Q: What chemical problem does this site on the ribosomal silencing factor RsfS, from Gammaproteobacteria, pose for a binder?

A: It sets acidic side chains beside a patch of aromatic and aliphatic ones, so a binder has to cover greasy surface while giving the nearby charges polar partners. All structures and outcomes here are computed, and experiments might show something different.

Q: The target sequence is: MQTEEIKQLVINALEDLKAKDITVIDVRGRTSVTDYMILATGTSKKHAQAVCDNASAEAKAKGLKPLGAEGRDSSDWMLLDLGDVIVHVMTEQARHFYDLERLWGEPSEAQEVQKSQEDAE

The starting minibinder, 63 residues long, is: SPRARRDKRLLRKAIHLSIRAANNPGQAEEIFEEAQEIAEEIAEAYPLVLAFVLPVRGKVRNQ

Co-folded model of the target and the binder:
């Protein structure tokens, strides 16, 4: 599967189970390990696990085997590694606490426009 | 190249270990020791891996 197809498959799977605050971070120019990190928020540990499990199942149904996963036993921070896409599903508290968007670059969704102008300089 | 593929595997492992450590506070320091050692080994080529590992370790340690 192409990276953009994996990205869209994940977004659809997260939306199907009503994950909140789905944010796509393009990291191709920053790390080389993956192309996209996709962040989503679960309303509880159980919901975060269900959301992450659904994304894994949808990927497997398309023949995409995950390279790994973390946090599948009712954790605050679930990781699903699909190679070109790494998915983080977190409780709201963990998402705020670890603040991955700050570590990996793009401002909050309200500030995304600023990035496009600064890249031109 | 074999070196670039090896470095990518190590970078990915450092990320995975950081999340694992965050989810397992009783073992977190042992796991972060491995994650940070990996991140330092490749930091010249991939400095942002330390920029992930170190803040996550700091946050877990301060809980």
């Amino acid at each position: 599967m192409q990276t953009e197809e994996i990205k869209q498959l994940v977004i659809n799977a997260l939306e199907d189970l009503k994950a909140k605050d789905i944010t796509v971070i393009d990291v191709r120019g920053r790390t080389s390990v993956t192309d996209y990190m996709i962040l989503a928020t679960g309303t509880s540990k159980k919901h975060a696990q269900a959301v992450c499990d659904n994304a894994s199942a949808e990927a497997k149904a398309k023949g995409l085997k995950p390279l790994g996963a973390e946090g599948r036993d009712s954790s605050d921070w679930m990781l699903l590694d699909l190679g070109d896409v790494i998915v983080h599903v977190m409780t709201e508290q963990a998402r705020h606490f670890y603040d991955l968007e700050r570590l990996w670059g793009e401002p909050s969704e309200a500030q995304e426009v600023q990035k496009s102008q600064e890249d031109a300089e | 190249s074999p070196r670039a593929r090896r470095d990518k595997r190590l970078l990915r492992k450092a990320i995975h270990l950081s999340i694992r450590a965050a989810n397992n506070p009783g073992q977190a320091e042992e796991i972060f020791e491995e994650a940070q050692e990996i991140a330092e080994e490749i930091a010249e080529a991939y400095p942002l891996v330390l920029a992930f590992v170190l803040p996550v370790r700091g946050k877990v340690r301060n809980q």

What does V to M at position 60 of the binder do?

A: Predicted binding is reduced. V60, in helix 3, rests against target Y98, and methionine does too. Since the partner is the same, the longer, more flexible chain may simply fit that ring less well. Valine stays.

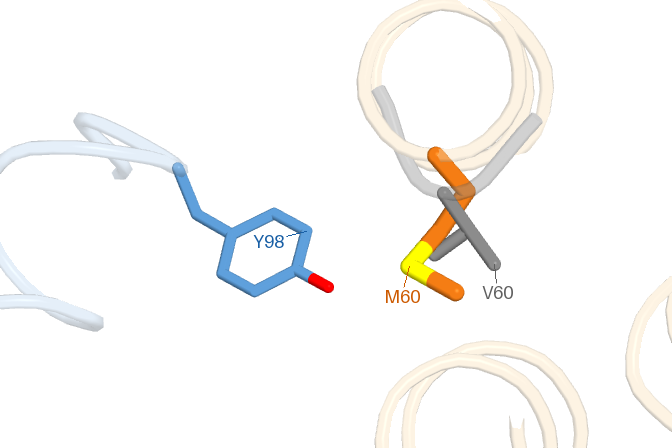
V to M at position 60 beside target Y98, with the old side chain in gray, the new one in orange and target residues in blue. Throughout, dashed lines are the polar contacts of just the one model drawn; some don't hold up in repeat predictions, and the text doesn't count them.

Q: What about K to N at position 8?

A: The substitution is predicted to be neutral. In helix 1, K8 lies against target S32, whereas asparagine hydrogen-bonds to that residue's backbone. One modest contact seems to replace another, and the parent sequence keeps lysine.

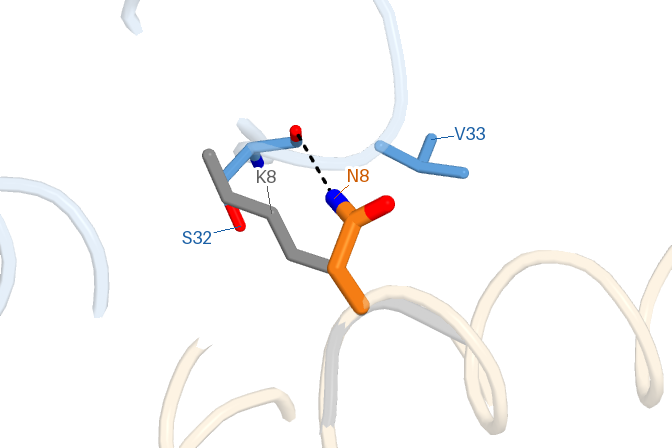
K to N at position 8 near target S32 and V33, with the old binder laid onto the new pose.

Q: And I to L at position 19?

A: Predicted binding is greatly reduced. I19, in helix 1, nestles among target E70, W77 and L79, but the leucine candidate cannot be placed reliably on the target. The two side chains are isomers, which suggests that shape matters here, perhaps isoleucine's branch next to the backbone.

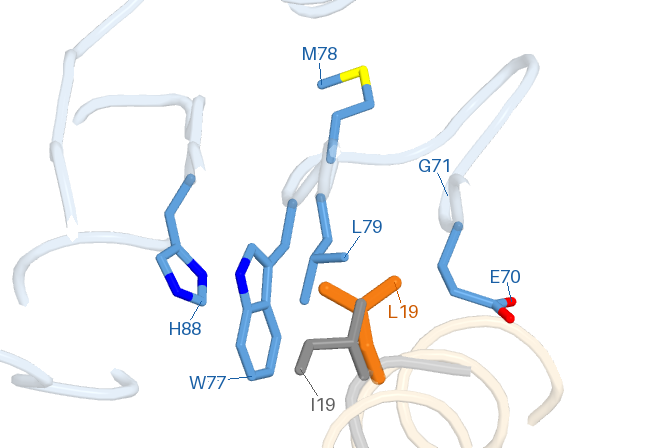
I to L at position 19, with target E70, W77 and L79.

Q: How does a candidate fare with K to R at position 8 and F to D at position 52?

A: The pair is predicted to be strongly deleterious. R8 hydrogen-bonds to the backbone of target S32 and V33. In helix 3, F52 touches target W77 and W104, while aspartate reaches only W104. Putting a charge in place of a ring between tryptophans is the likelier cost, though neither substitution is tested alone.

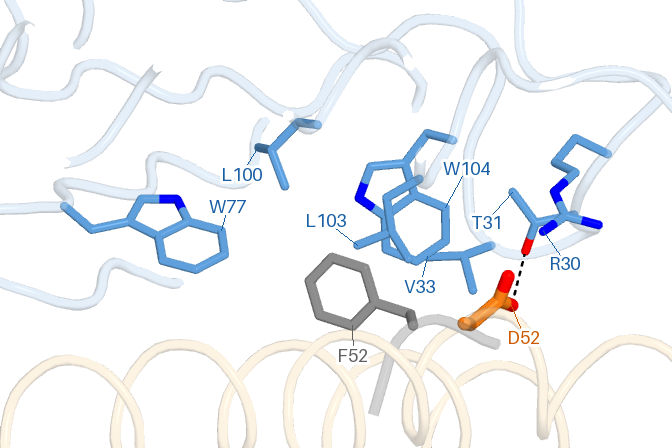
F to D at position 52, with target W77, L100, L103 and W104.

Q: What follows from A to V at position 14?

A: Predicted binding is unchanged. Neither residue at this helix 1 position makes steady contact with the target. A few contacts appear elsewhere, including a hydrogen bond from binder H16 to target E70, but they bring no net benefit, and alanine stays.

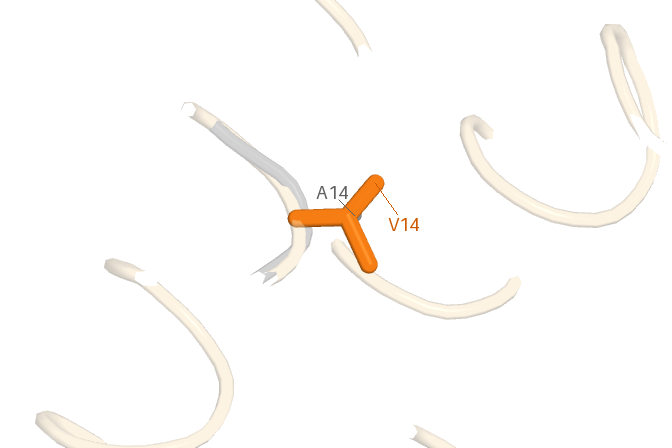
A to V at position 14, with the old binder laid onto the new pose and no target residue close enough to draw.

Q: What about N to M at position 23?

A: It sharply reduces predicted binding. N23, in helix 1, touches target S75 and hydrogen-bonds to the backbone of W77. With methionine, no dependable bound arrangement emerges. A long nonpolar side chain cannot supply that bond and probably suits this polar spot poorly.

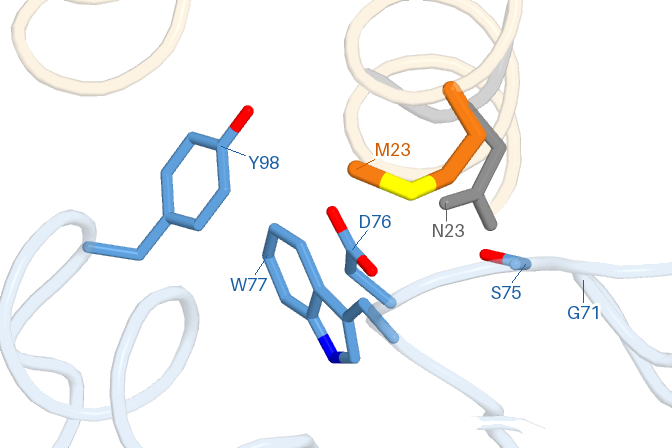
N to M at position 23, with target S75, D76 and W77.

Q: And F to L at position 32?

A: This one is predicted to be deleterious. Position 32 is in helix 2, and neither residue holds a contact with the target, so the interface does not explain the result. Phenylalanine may help support the binder's own fold.

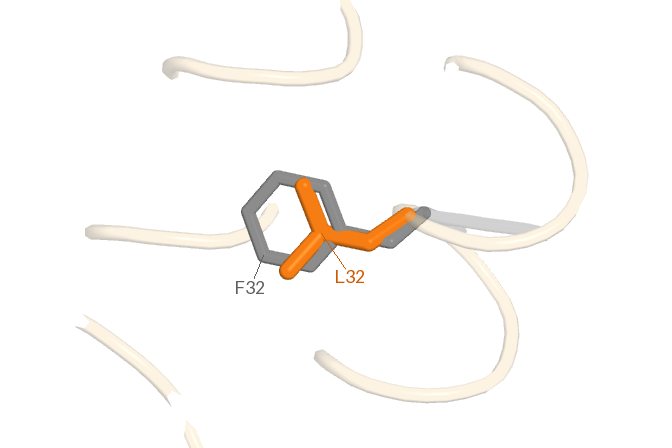
F to L at position 32, with no target residue close enough to draw.

Q: What happens with I to V at position 19 plus Y to H at position 46?

A: Predicted binding is improved, and both substitutions enter the parent sequence. Valine keeps the branch next to the backbone and the contacts with target E70, W77 and L79. Position 46, in a loop, only grazes target S32 before and after. Binder R12 also gains a hydrogen bond to the backbone of target G83. A small resettling of helix 1 could be responsible, but neither substitution can take the credit alone.

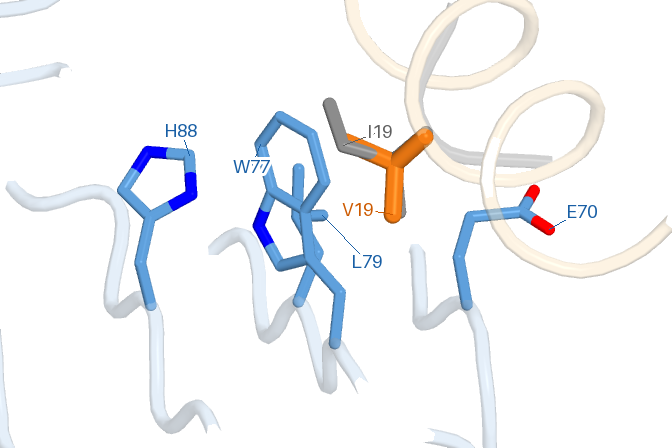
I to V at position 19, with target E70, W77, L79 and H88.

Q: From that parent sequence, what do V to L at position 19 and F to W at position 52 do?

A: Together they greatly reduce predicted binding. L19 still meets target E70, W77 and L79, and W52 meets W77, L100 and W104, as phenylalanine does. Binder R12 loses its hold on target G83. Leucine's earlier result makes it a suspect, although the bulkier tryptophan could also crowd the interface.

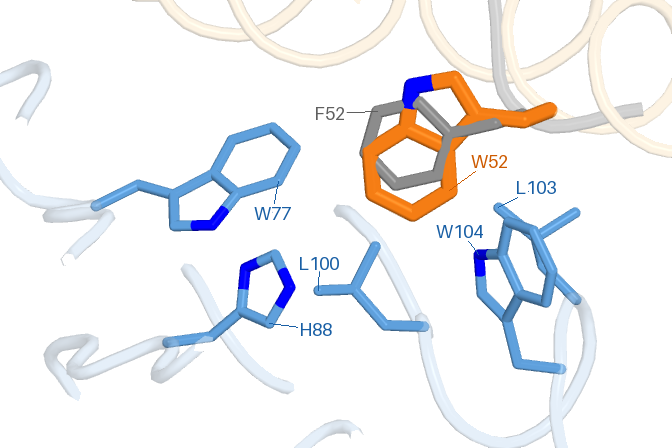
F to W at position 52, with target W77, L100 and W104.

Q: How about K to T at position 8?

A: It leaves predicted binding about the same. Lysine now leans on target V33, while threonine only brushes S32 and V33. As with asparagine, the result suggests that little depends on this side chain. The parent sequence stands.

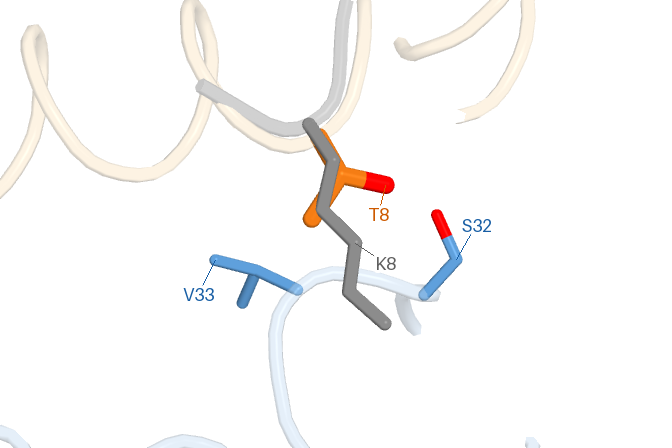
K to T at position 8, with target S32 and V33.

Q: What about N to S at position 23 with Q to M at position 63?

A: The combination is predicted to be neutral and is not carried forward. Serine gives up the bond to the target's W77 backbone but forms one with S75, so a small polar residue seems acceptable here. At the binder's end, methionine lies against target F97 just as glutamine does.

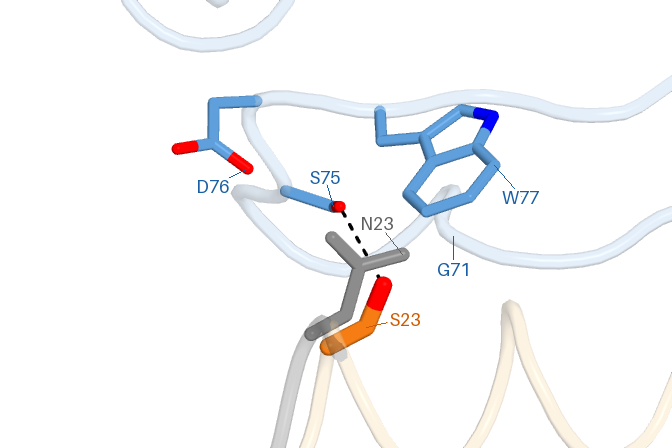
N to S at position 23, with target G71, S75, D76 and W77.

Q: And R to H at position 12?

A: Predicted binding is unchanged. R12, in helix 1, forms a salt bridge with target D81 and hydrogen-bonds to the backbone of V33 and G83. Histidine keeps the V33 bond and hydrogen-bonds to D81, while binder K8 gains a salt bridge with target D84. These may offset the lost charge pair. Arginine stays.

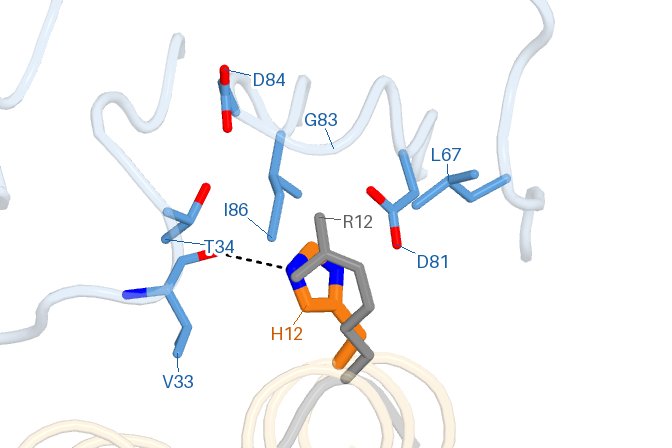
R to H at position 12, with target V33, D81, G83 and D84.

Q: What does V to I at position 60 do?

A: The substitution is predicted to be deleterious. Isoleucine contacts target Y98 as valine does, so the contacts alone offer no explanation. With methionine also falling short, the space beside that ring may favor a side chain no larger than valine.

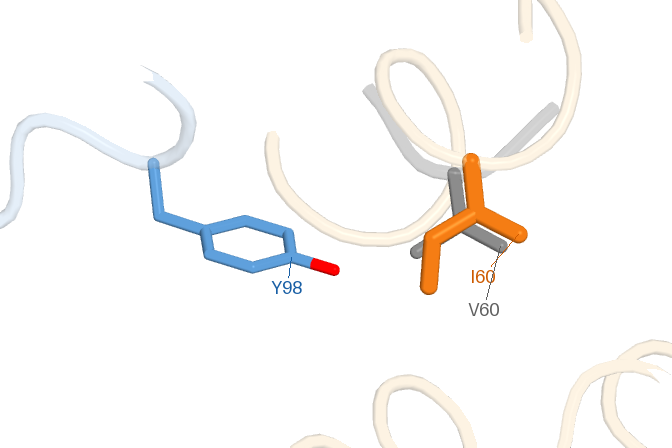
V to I at position 60, with target Y98.

Q: What about P to M at position 55?

A: It is predicted to be beneficial and joins the parent sequence. Proline, in helix 3, touches target L103. Methionine reaches Y98 instead, while binder F52 picks up L103. Replacing proline also restores a backbone hydrogen-bond donor, so the gain may come from a more regular helix as well as from packing.

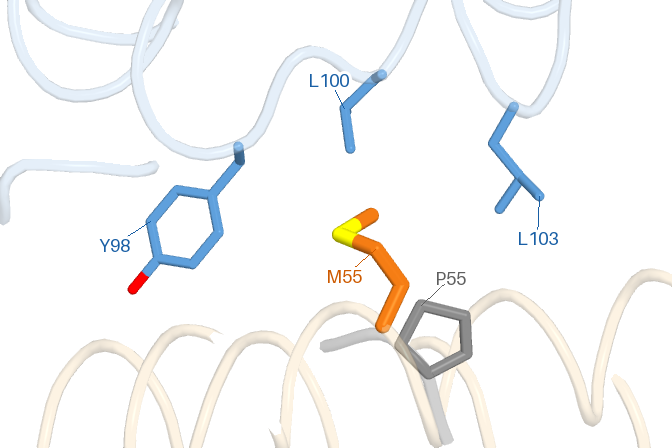
P to M at position 55, with target Y98, L100 and L103.

Q: And L to A at position 11?

A: Predicted binding is improved, so alanine is carried forward. Both residues contact target V33 from helix 1. With alanine, binder H46 also reaches V33, while binder I15 loses contact with V33 and W104. The smaller side chain may let the binder's loop settle against the target.

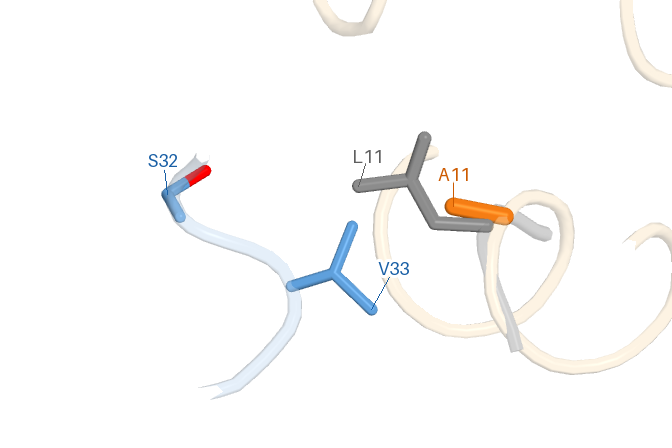
L to A at position 11, with target S32 and V33.

Q: How does a candidate with V to W at position 19 and N to Q at position 23 fare?

A: Its predicted binding is greatly reduced. Tryptophan adds contacts with target A69 and G71 and bonds to the W77 backbone, while glutamine trades asparagine's W77 bond for one to S75. However, binder H16 loses its packing against target E70 and L79, and binder R20 its packing against E70. The large ring plausibly displaces its neighbors, though glutamine may share the blame.

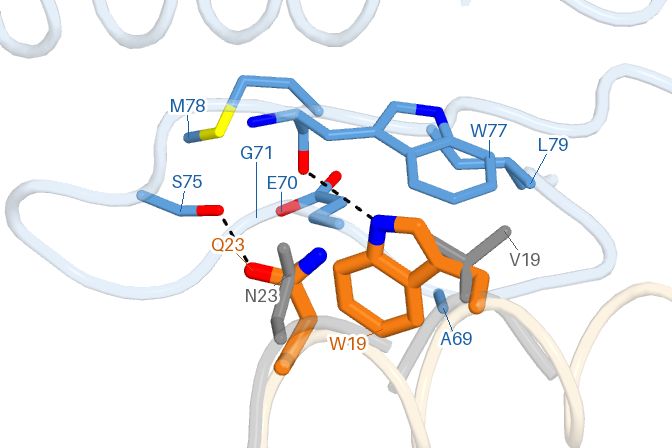
V to W at position 19 and N to Q at position 23, with target A69, E70, G71, S75, W77 and L79.

Q: What about A to F at position 11 with H to N at position 16?

A: The pair is predicted to be deleterious. Phenylalanine spreads over target T31, V33, T34 and W104. In helix 1, asparagine keeps histidine's hydrogen bond to target D81 but loses its packing against E70, L79 and D81. Binder R12 also loses both bonds to the target backbone. Bulk at 11, lost coverage at 16, or both could be the cause.

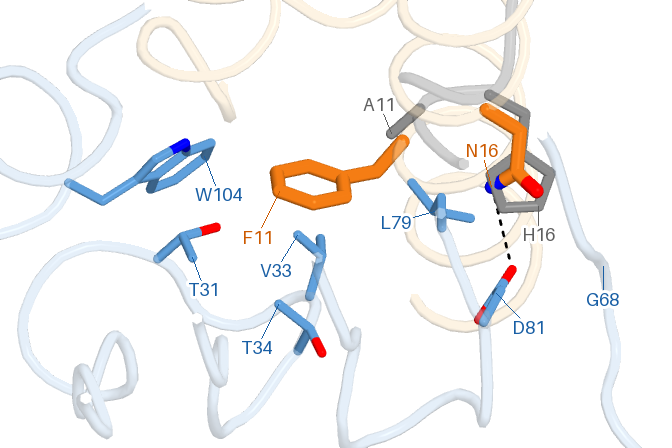
A to F at position 11 and H to N at position 16, with target T31, V33, T34, L79, D81 and W104.

Q: Which candidate is best overall?

A: The one carrying L to A at position 11, I to V at position 19, Y to H at position 46 and P to M at position 55. Its predicted binding is greatly improved over the start, and its interface is modelled with confidence.

Its sequence is: SPRARRDKRLARKAIHLSVRAANNPGQAEEIFEEAQEIAEEIAEAHPLVLAFVLMVRGKVRNQ

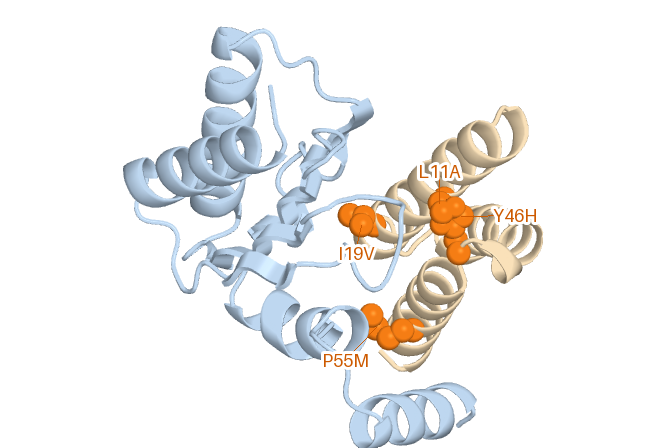
The whole final complex, with the target in pale blue, the binder in pale orange and side chains that differ from the start as orange spheres.

Q: What does this target want from a binder?

A: Along helix 1, the predictions favor polar partners for the target's acids: R12 and H16 at D81, and R20 at E70, with histidine also tolerated at 12. They favor valine or isoleucine at 19 against target W77 and L79, a short hydrogen-bonding residue at 23, and alanine at 11 beside target V33. Position 8 is more forgiving.

In helix 3, the favored design covers the aromatic patch, with F52 against target W77 and W104, and V56 and V60 against Y98. Methionine is preferred to proline at 55, although its Y98 contact does not persist in the final model.

The predictions argue against leucine at 19, methionine at 23, larger residues at 60 and leucine in place of F32. From paired substitutions only, they also caution against aspartate or tryptophan at 52 and large rings at 11 or 19. At this site, a side chain that fits appears to be worth more than one that touches more of the target.